Researcher: The target is a phasin domain-containing protein from Azospirillum: MLDEKPDVMLGNMLLHVNLLALGTLMTKMMAEQFRNAEDPAGKADEWLRLFEATAAQMTFANETPEWSDLTAQEFRDVLMQHIHRARAMALGEPCDPRAYLRYHGDDAKPKLPA

The starting minibinder is: SKSKKEQLDEKVDALVKAYKELKKAYKEGDEEAFEKAVRNLVKQDVILKDHIARHPEVVDLFEITKRL

Backbone model:
């Protein structure tokens, strides 16, 4: 089945494209919520505070201790990425794909594609 | 005890459910429910991706994609 390597690569790409599309749709929905608020920047900042509090409290009990820490860090990174993207969309600003800075920045553990 | 494949299936189901709840909250204009649904969707996305990374041997990517 190694001769089906292109099929595995295609399947992996399709999964990640679908997950990206779901995340993008969610980000656009958040941006509409912010844009419709009386103070879009203030609303987005309110959600940022709520999301930061969620990340600080989130645990992943189904993981080993090492994976629980990495999963919690990834949850924070992904959550903050979406809220920063949504904020930028709502305010007509350029999106900063590196809106969080908690990683050391070098040699982060490999992530799954997309 | 659940196999790694069964655990994967449960995580896919949880993600699908999270997405359905997100769409429902958005359609209904329920801001509190929508905010909670966003956080839950990211949670389930990260949980699924973590399981796939740790247990690639039980993953059929085409099967998962069809369920999404």

All structures and binding changes are computed predictions, unconfirmed by measurement.

What does V46I do to the binder?

Modeller: The modelled interface deteriorates sharply. In helix 2, V46 rests against target T71, E74, F75 and V78. Isoleucine loses T71, and the binder's hydrogen bonds to target T54 and T71 disappear, suggesting little room for an extra methyl group. The starting design remains the template.

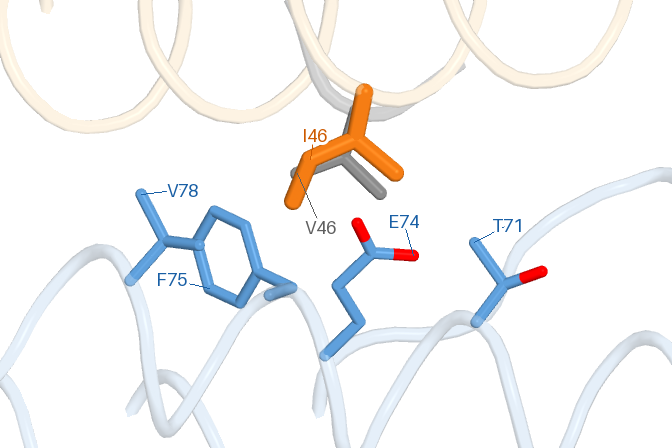
V46I beside target T71, E74, F75 and V78, with the old side chain gray, the new orange and target residues blue. In every panel, a dashed line is a polar contact in that particular model; some don't hold up in repeat predictions, and the text doesn't count them.

Researcher: What about Y26D+F34L?

Modeller: It comes out far behind in the prediction. Binder Y26, in helix 1, covers target M29, while binder F34, in helix 2, meets target M29, M30, Q33 and W47. The variant cannot be placed reliably, so blaming lost aromatic packing is an inference.

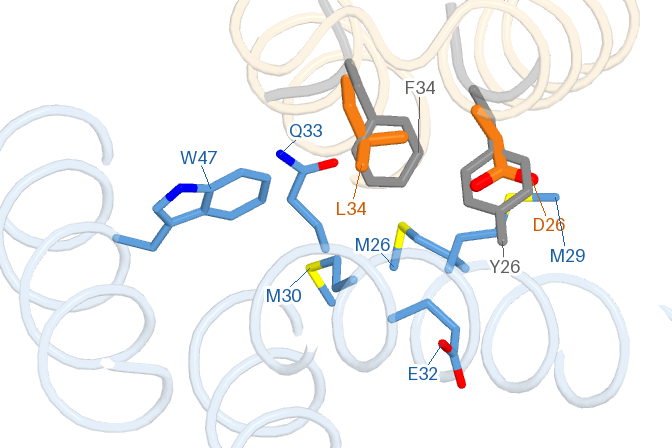
Y26D+F34L near target M29, M30, Q33 and W47.

Researcher: And Y26D+R54Q?

Modeller: The predicted effect is strongly negative. The variant removes both the ring against target M29 and the helix 2 arginine that pairs with target E63 and leans on W67. The new contacts are uncertain, as is each edit's share.

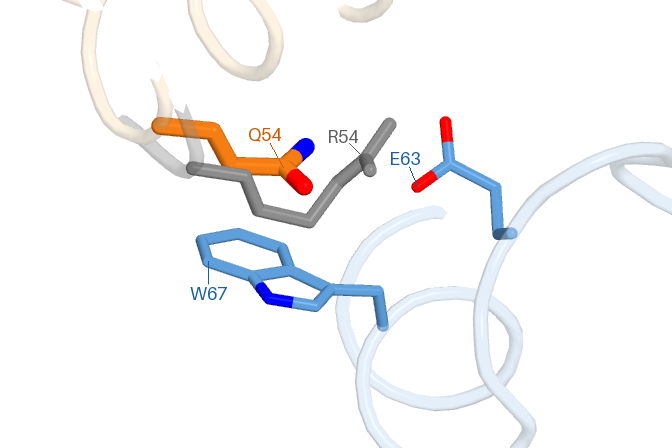
R54Q beside target E63 and W67.

Researcher: How does Y26E+F34L fare?

Modeller: It is predicted to weaken binding greatly, and no dependable complex emerges. Glutamate, like aspartate, may be a poor partner for the target's nonpolar M29, but F34L could also be responsible.

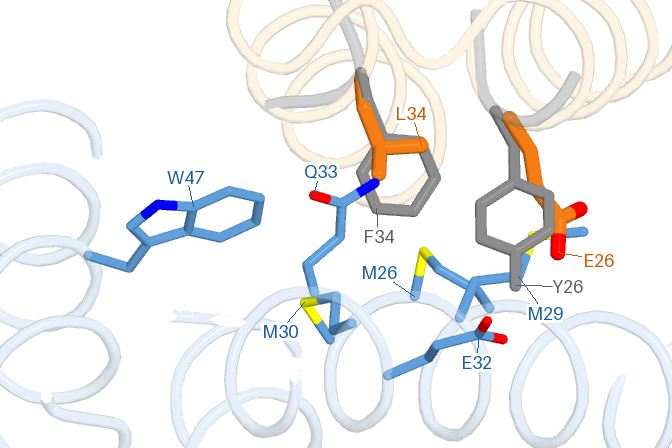
Y26E+F34L overlaid on the template's pose, near target M29, M30, Q33 and W47.

Researcher: What happens with R39K?

Modeller: It is predicted to be highly deleterious. This helix 2 arginine lies against target F51 and T54 and hydrogen-bonds to the latter. Lysine keeps the charge but retains only the T54 packing, so losing F51 may matter.

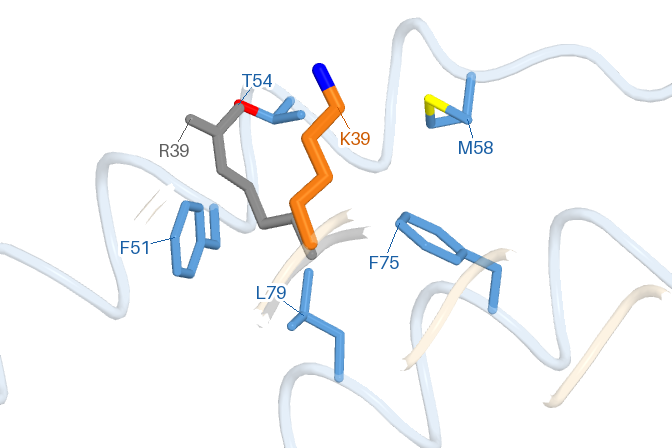
R39K beside target F51 and T54.

Researcher: What about E31M?

Modeller: It falls far behind in the prediction. Binder E31, in helix 2, forms a salt bridge with target K43 and rests on W47. Methionine cannot pair with that charge, a plausible cause, though the variant's placement is too uncertain to tell.

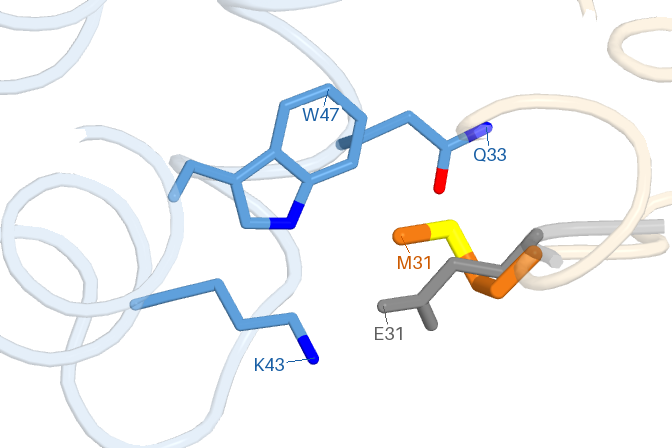
E31M beside target Q33, K43 and W47.

Researcher: And D50W+R54F?

Modeller: The modelled interface deteriorates. In helix 2, W50 trades a hydrogen bond to target T71 for packing against W67 and T71. Binder F54 still meets target W67 but cannot form the salt bridge to E63. The rings apparently do not make up for what is lost.

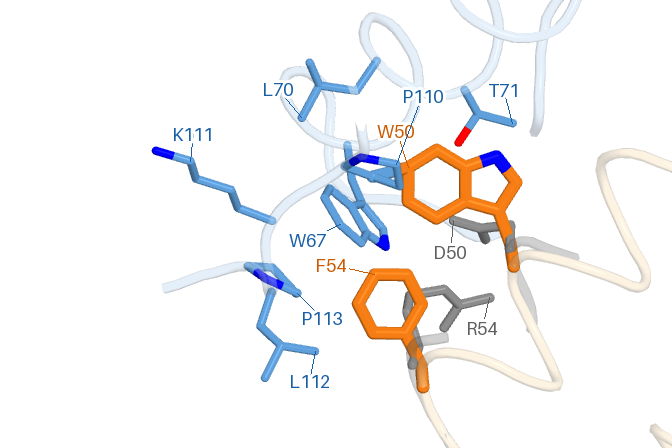
D50W+R54F near target W67, L70 and T71.

Researcher: What does L41F do?

Modeller: It is predicted to strengthen binding. Leucine in helix 2 touches only target M26, whereas phenylalanine also reaches target L22, plausibly filling that hydrophobic surface better. Binder L48 and I52 gain contacts with target L19 and L15, respectively. This variant becomes the template.

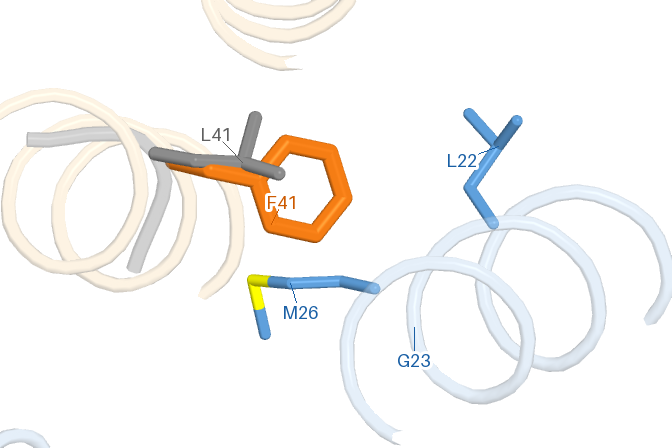
L41F beside target L22, G23 and M26.

Researcher: How about Y26I+L61V?

Modeller: The predicted effect is negative. Binder I26 keeps target M29 and adds Q33. In helix 3, however, L61 spans target G11, L14 and L15, and valine reaches only L15. That shorter reach may be the cost, though neither edit is isolated.

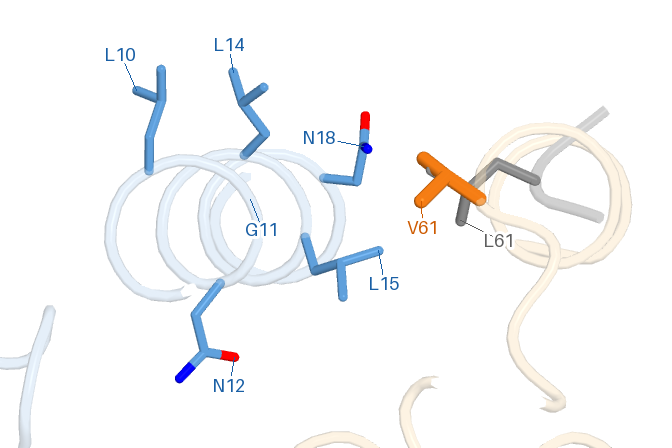
L61V near target G11, L14 and L15.

Researcher: And R39I+D50I?

Modeller: The modelled interface improves, and both edits enter the template. Binder position 39 still meets target F51 and T54, and position 50 still meets target W67, so the contacts do not explain the gain. Isoleucine's nonpolar side chain may suit these aromatic neighbours better than the charged ones it replaces.

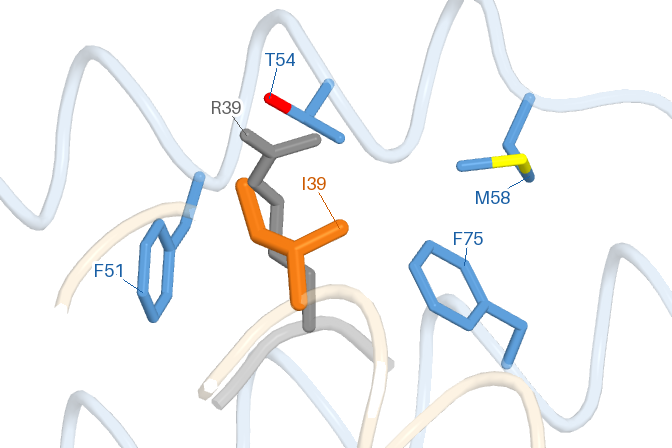
R39I beside target F51, T54, M58 and F75.

Researcher: What comes of K49E+R54G?

Modeller: It is predicted to be neutral, so the template stays. Position 49 in helix 2 touches target L19 with either charge. Glycine gives up the salt bridge to target E63 and most contact with W67, while binder I50 gains target T71. That bridge appears dispensable here.

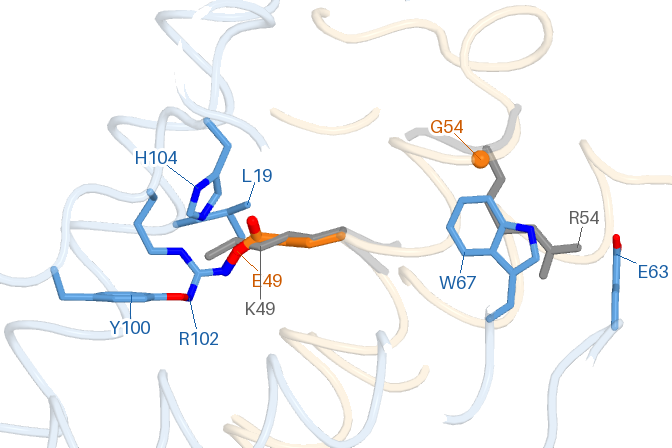
K49E+R54G near target L19, E63 and W67.

Researcher: And L22I+E31D?

Modeller: It comes out about level in the prediction. In helix 1, binder I22 keeps target M26 but loses M29. Binder D31 preserves the salt bridge to target K43 and hydrogen-bonds to Q33 instead of W47, suggesting charge matters more than length. Neither edit is kept.

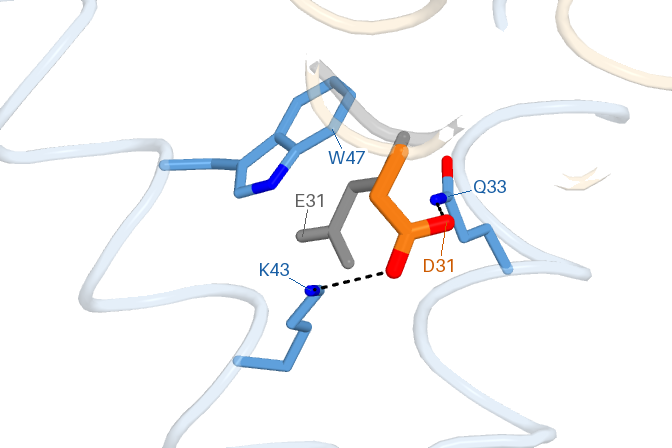
E31D beside target Q33, K43 and W47.

Researcher: How does E35F+I50V fare?

Modeller: The predicted effect is neutral. In helix 2, F35 adds target F51 to glutamate's contacts with W47 and L50, and binder V50 meets target T71 as well as W67. The extra contacts bring no evident benefit, and the template stands.

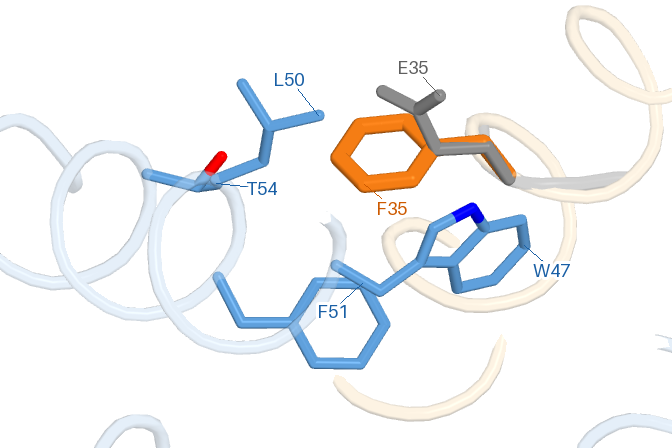
E35F near target W47, L50 and F51.

Researcher: What about I39Y+R54K?

Modeller: It is predicted to weaken binding. Lysine preserves arginine's contacts with target E63 and W67. Tyrosine adds target M58, F75 and L79 and hydrogen-bonds to the T54 backbone, but binder V38 loses target F51, and binder E31 its hydrogen bond to target W47. The bulky ring may displace its neighbours.

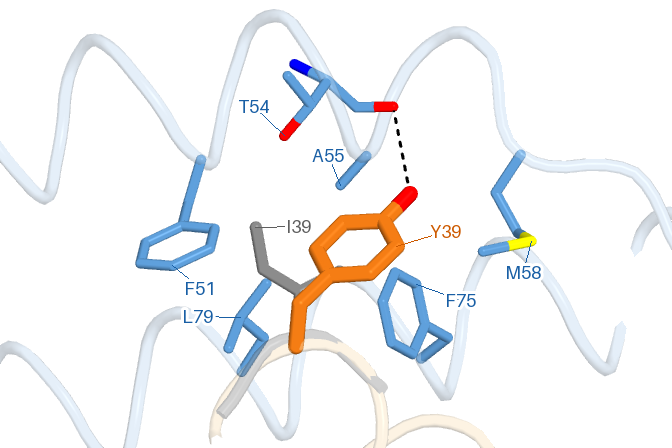
I39Y among target F51, T54, M58, F75 and L79.

Researcher: And E35Q?

Modeller: The prediction is essentially unchanged, and the edit is not kept. Glutamine lies against target W47 and L50 just as glutamate does, so the charge seems unnecessary.

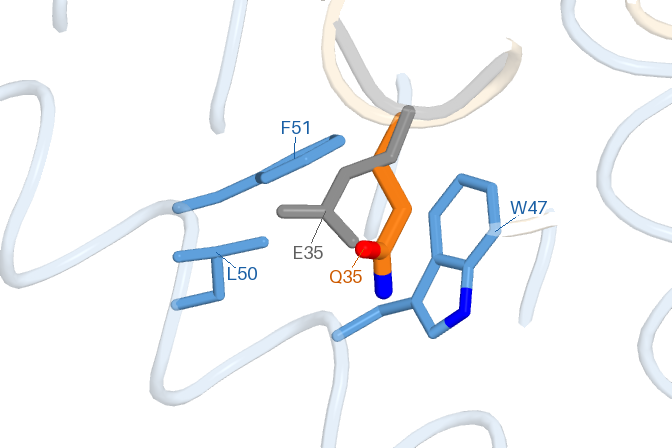
E35Q beside target W47, L50 and F51.

Researcher: What does Y19W+F34V do?

Modeller: It comes out level in the prediction, leaving the template in place. In helix 1, W19 extends from target L22 to L25 and M29, while binder V34 loses target M29 and M30. Gain and loss may cancel.

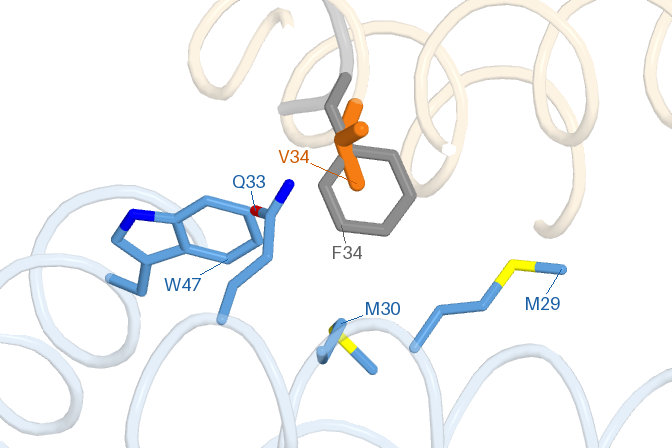
F34V near target M29, M30, Q33 and W47.

Researcher: And Y26F?

Modeller: It is predicted to be neutral and is not adopted. The ring still covers target M29 and also touches E32, so the hydroxyl appears to contribute little.

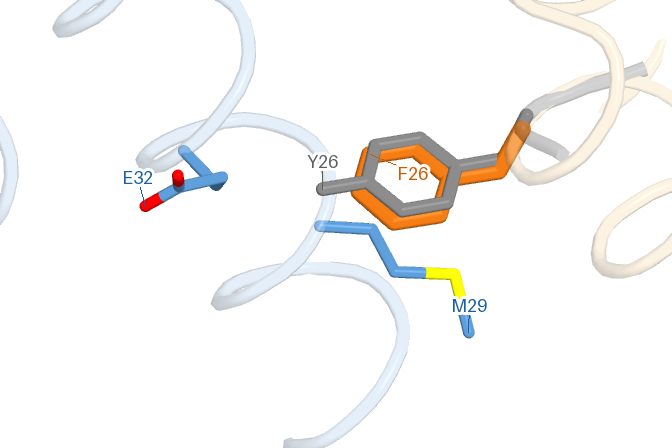
Y26F beside target M29 and E32.

Researcher: How about L15F+L61Y?

Modeller: It is predicted to be beneficial and becomes the template. Binder L15, in helix 1, only grazes target L19, whereas phenylalanine settles against target L19 and L22. Binder Y61 adds target V8 to G11, N12 and L15. Either ring, or both, may help by covering more hydrophobic surface.

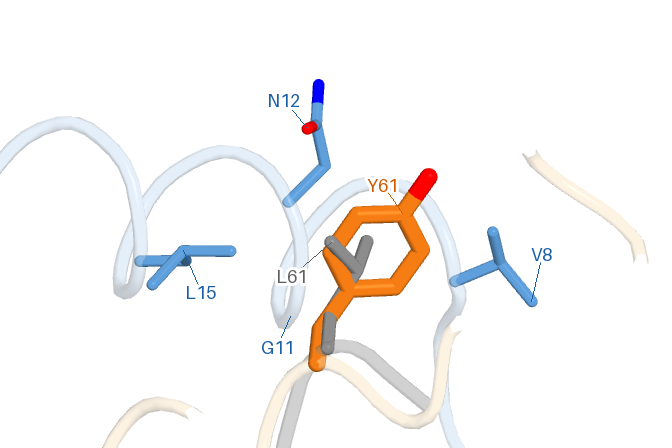
L61Y beside target V8, G11, N12 and L15.

Researcher: Which design is best overall?

Modeller: L15F+R39I+L41F+D50I+L61Y comes out far ahead of the start, with a confidently predicted interface: SKSKKEQLDEKVDAFVKAYKELKKAYKEGDEEAFEKAVINFVKQDVILKIHIARHPEVVDYFEITKRL

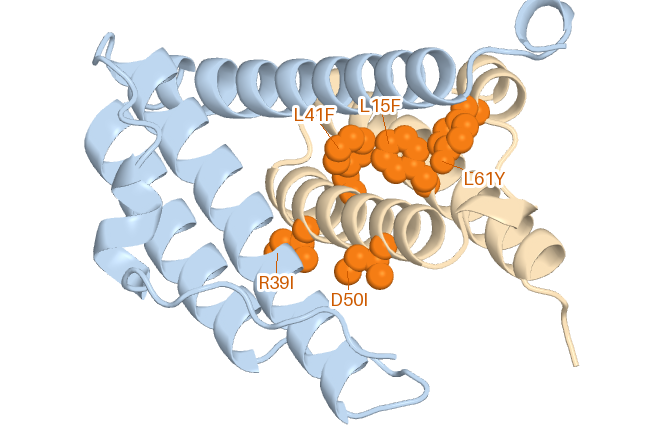
The final complex, with the target pale blue, the binder pale orange and side chains differing from the start as orange spheres.

Researcher: What does this target want from a binder?

Modeller: The predictions favor a largely hydrophobic face centred on helix 2. They support phenylalanine at binder position 41, against target L22 and M26, and, as pairs, aromatics at 15 and 61 and isoleucines at 39 and 50. They favor keeping a ring at 26, an acid at 31 facing target K43, and valine at 46. Binder F34, V38 and V42 also pack into the interface, while positions 35, 49 and 54 look more tolerant. The predictions disfavor isoleucine at 46, methionine at 31 and lysine at 39 and, judging only from combined edits, acids at 26, valine at 61 and bulky rings at 39 or 50.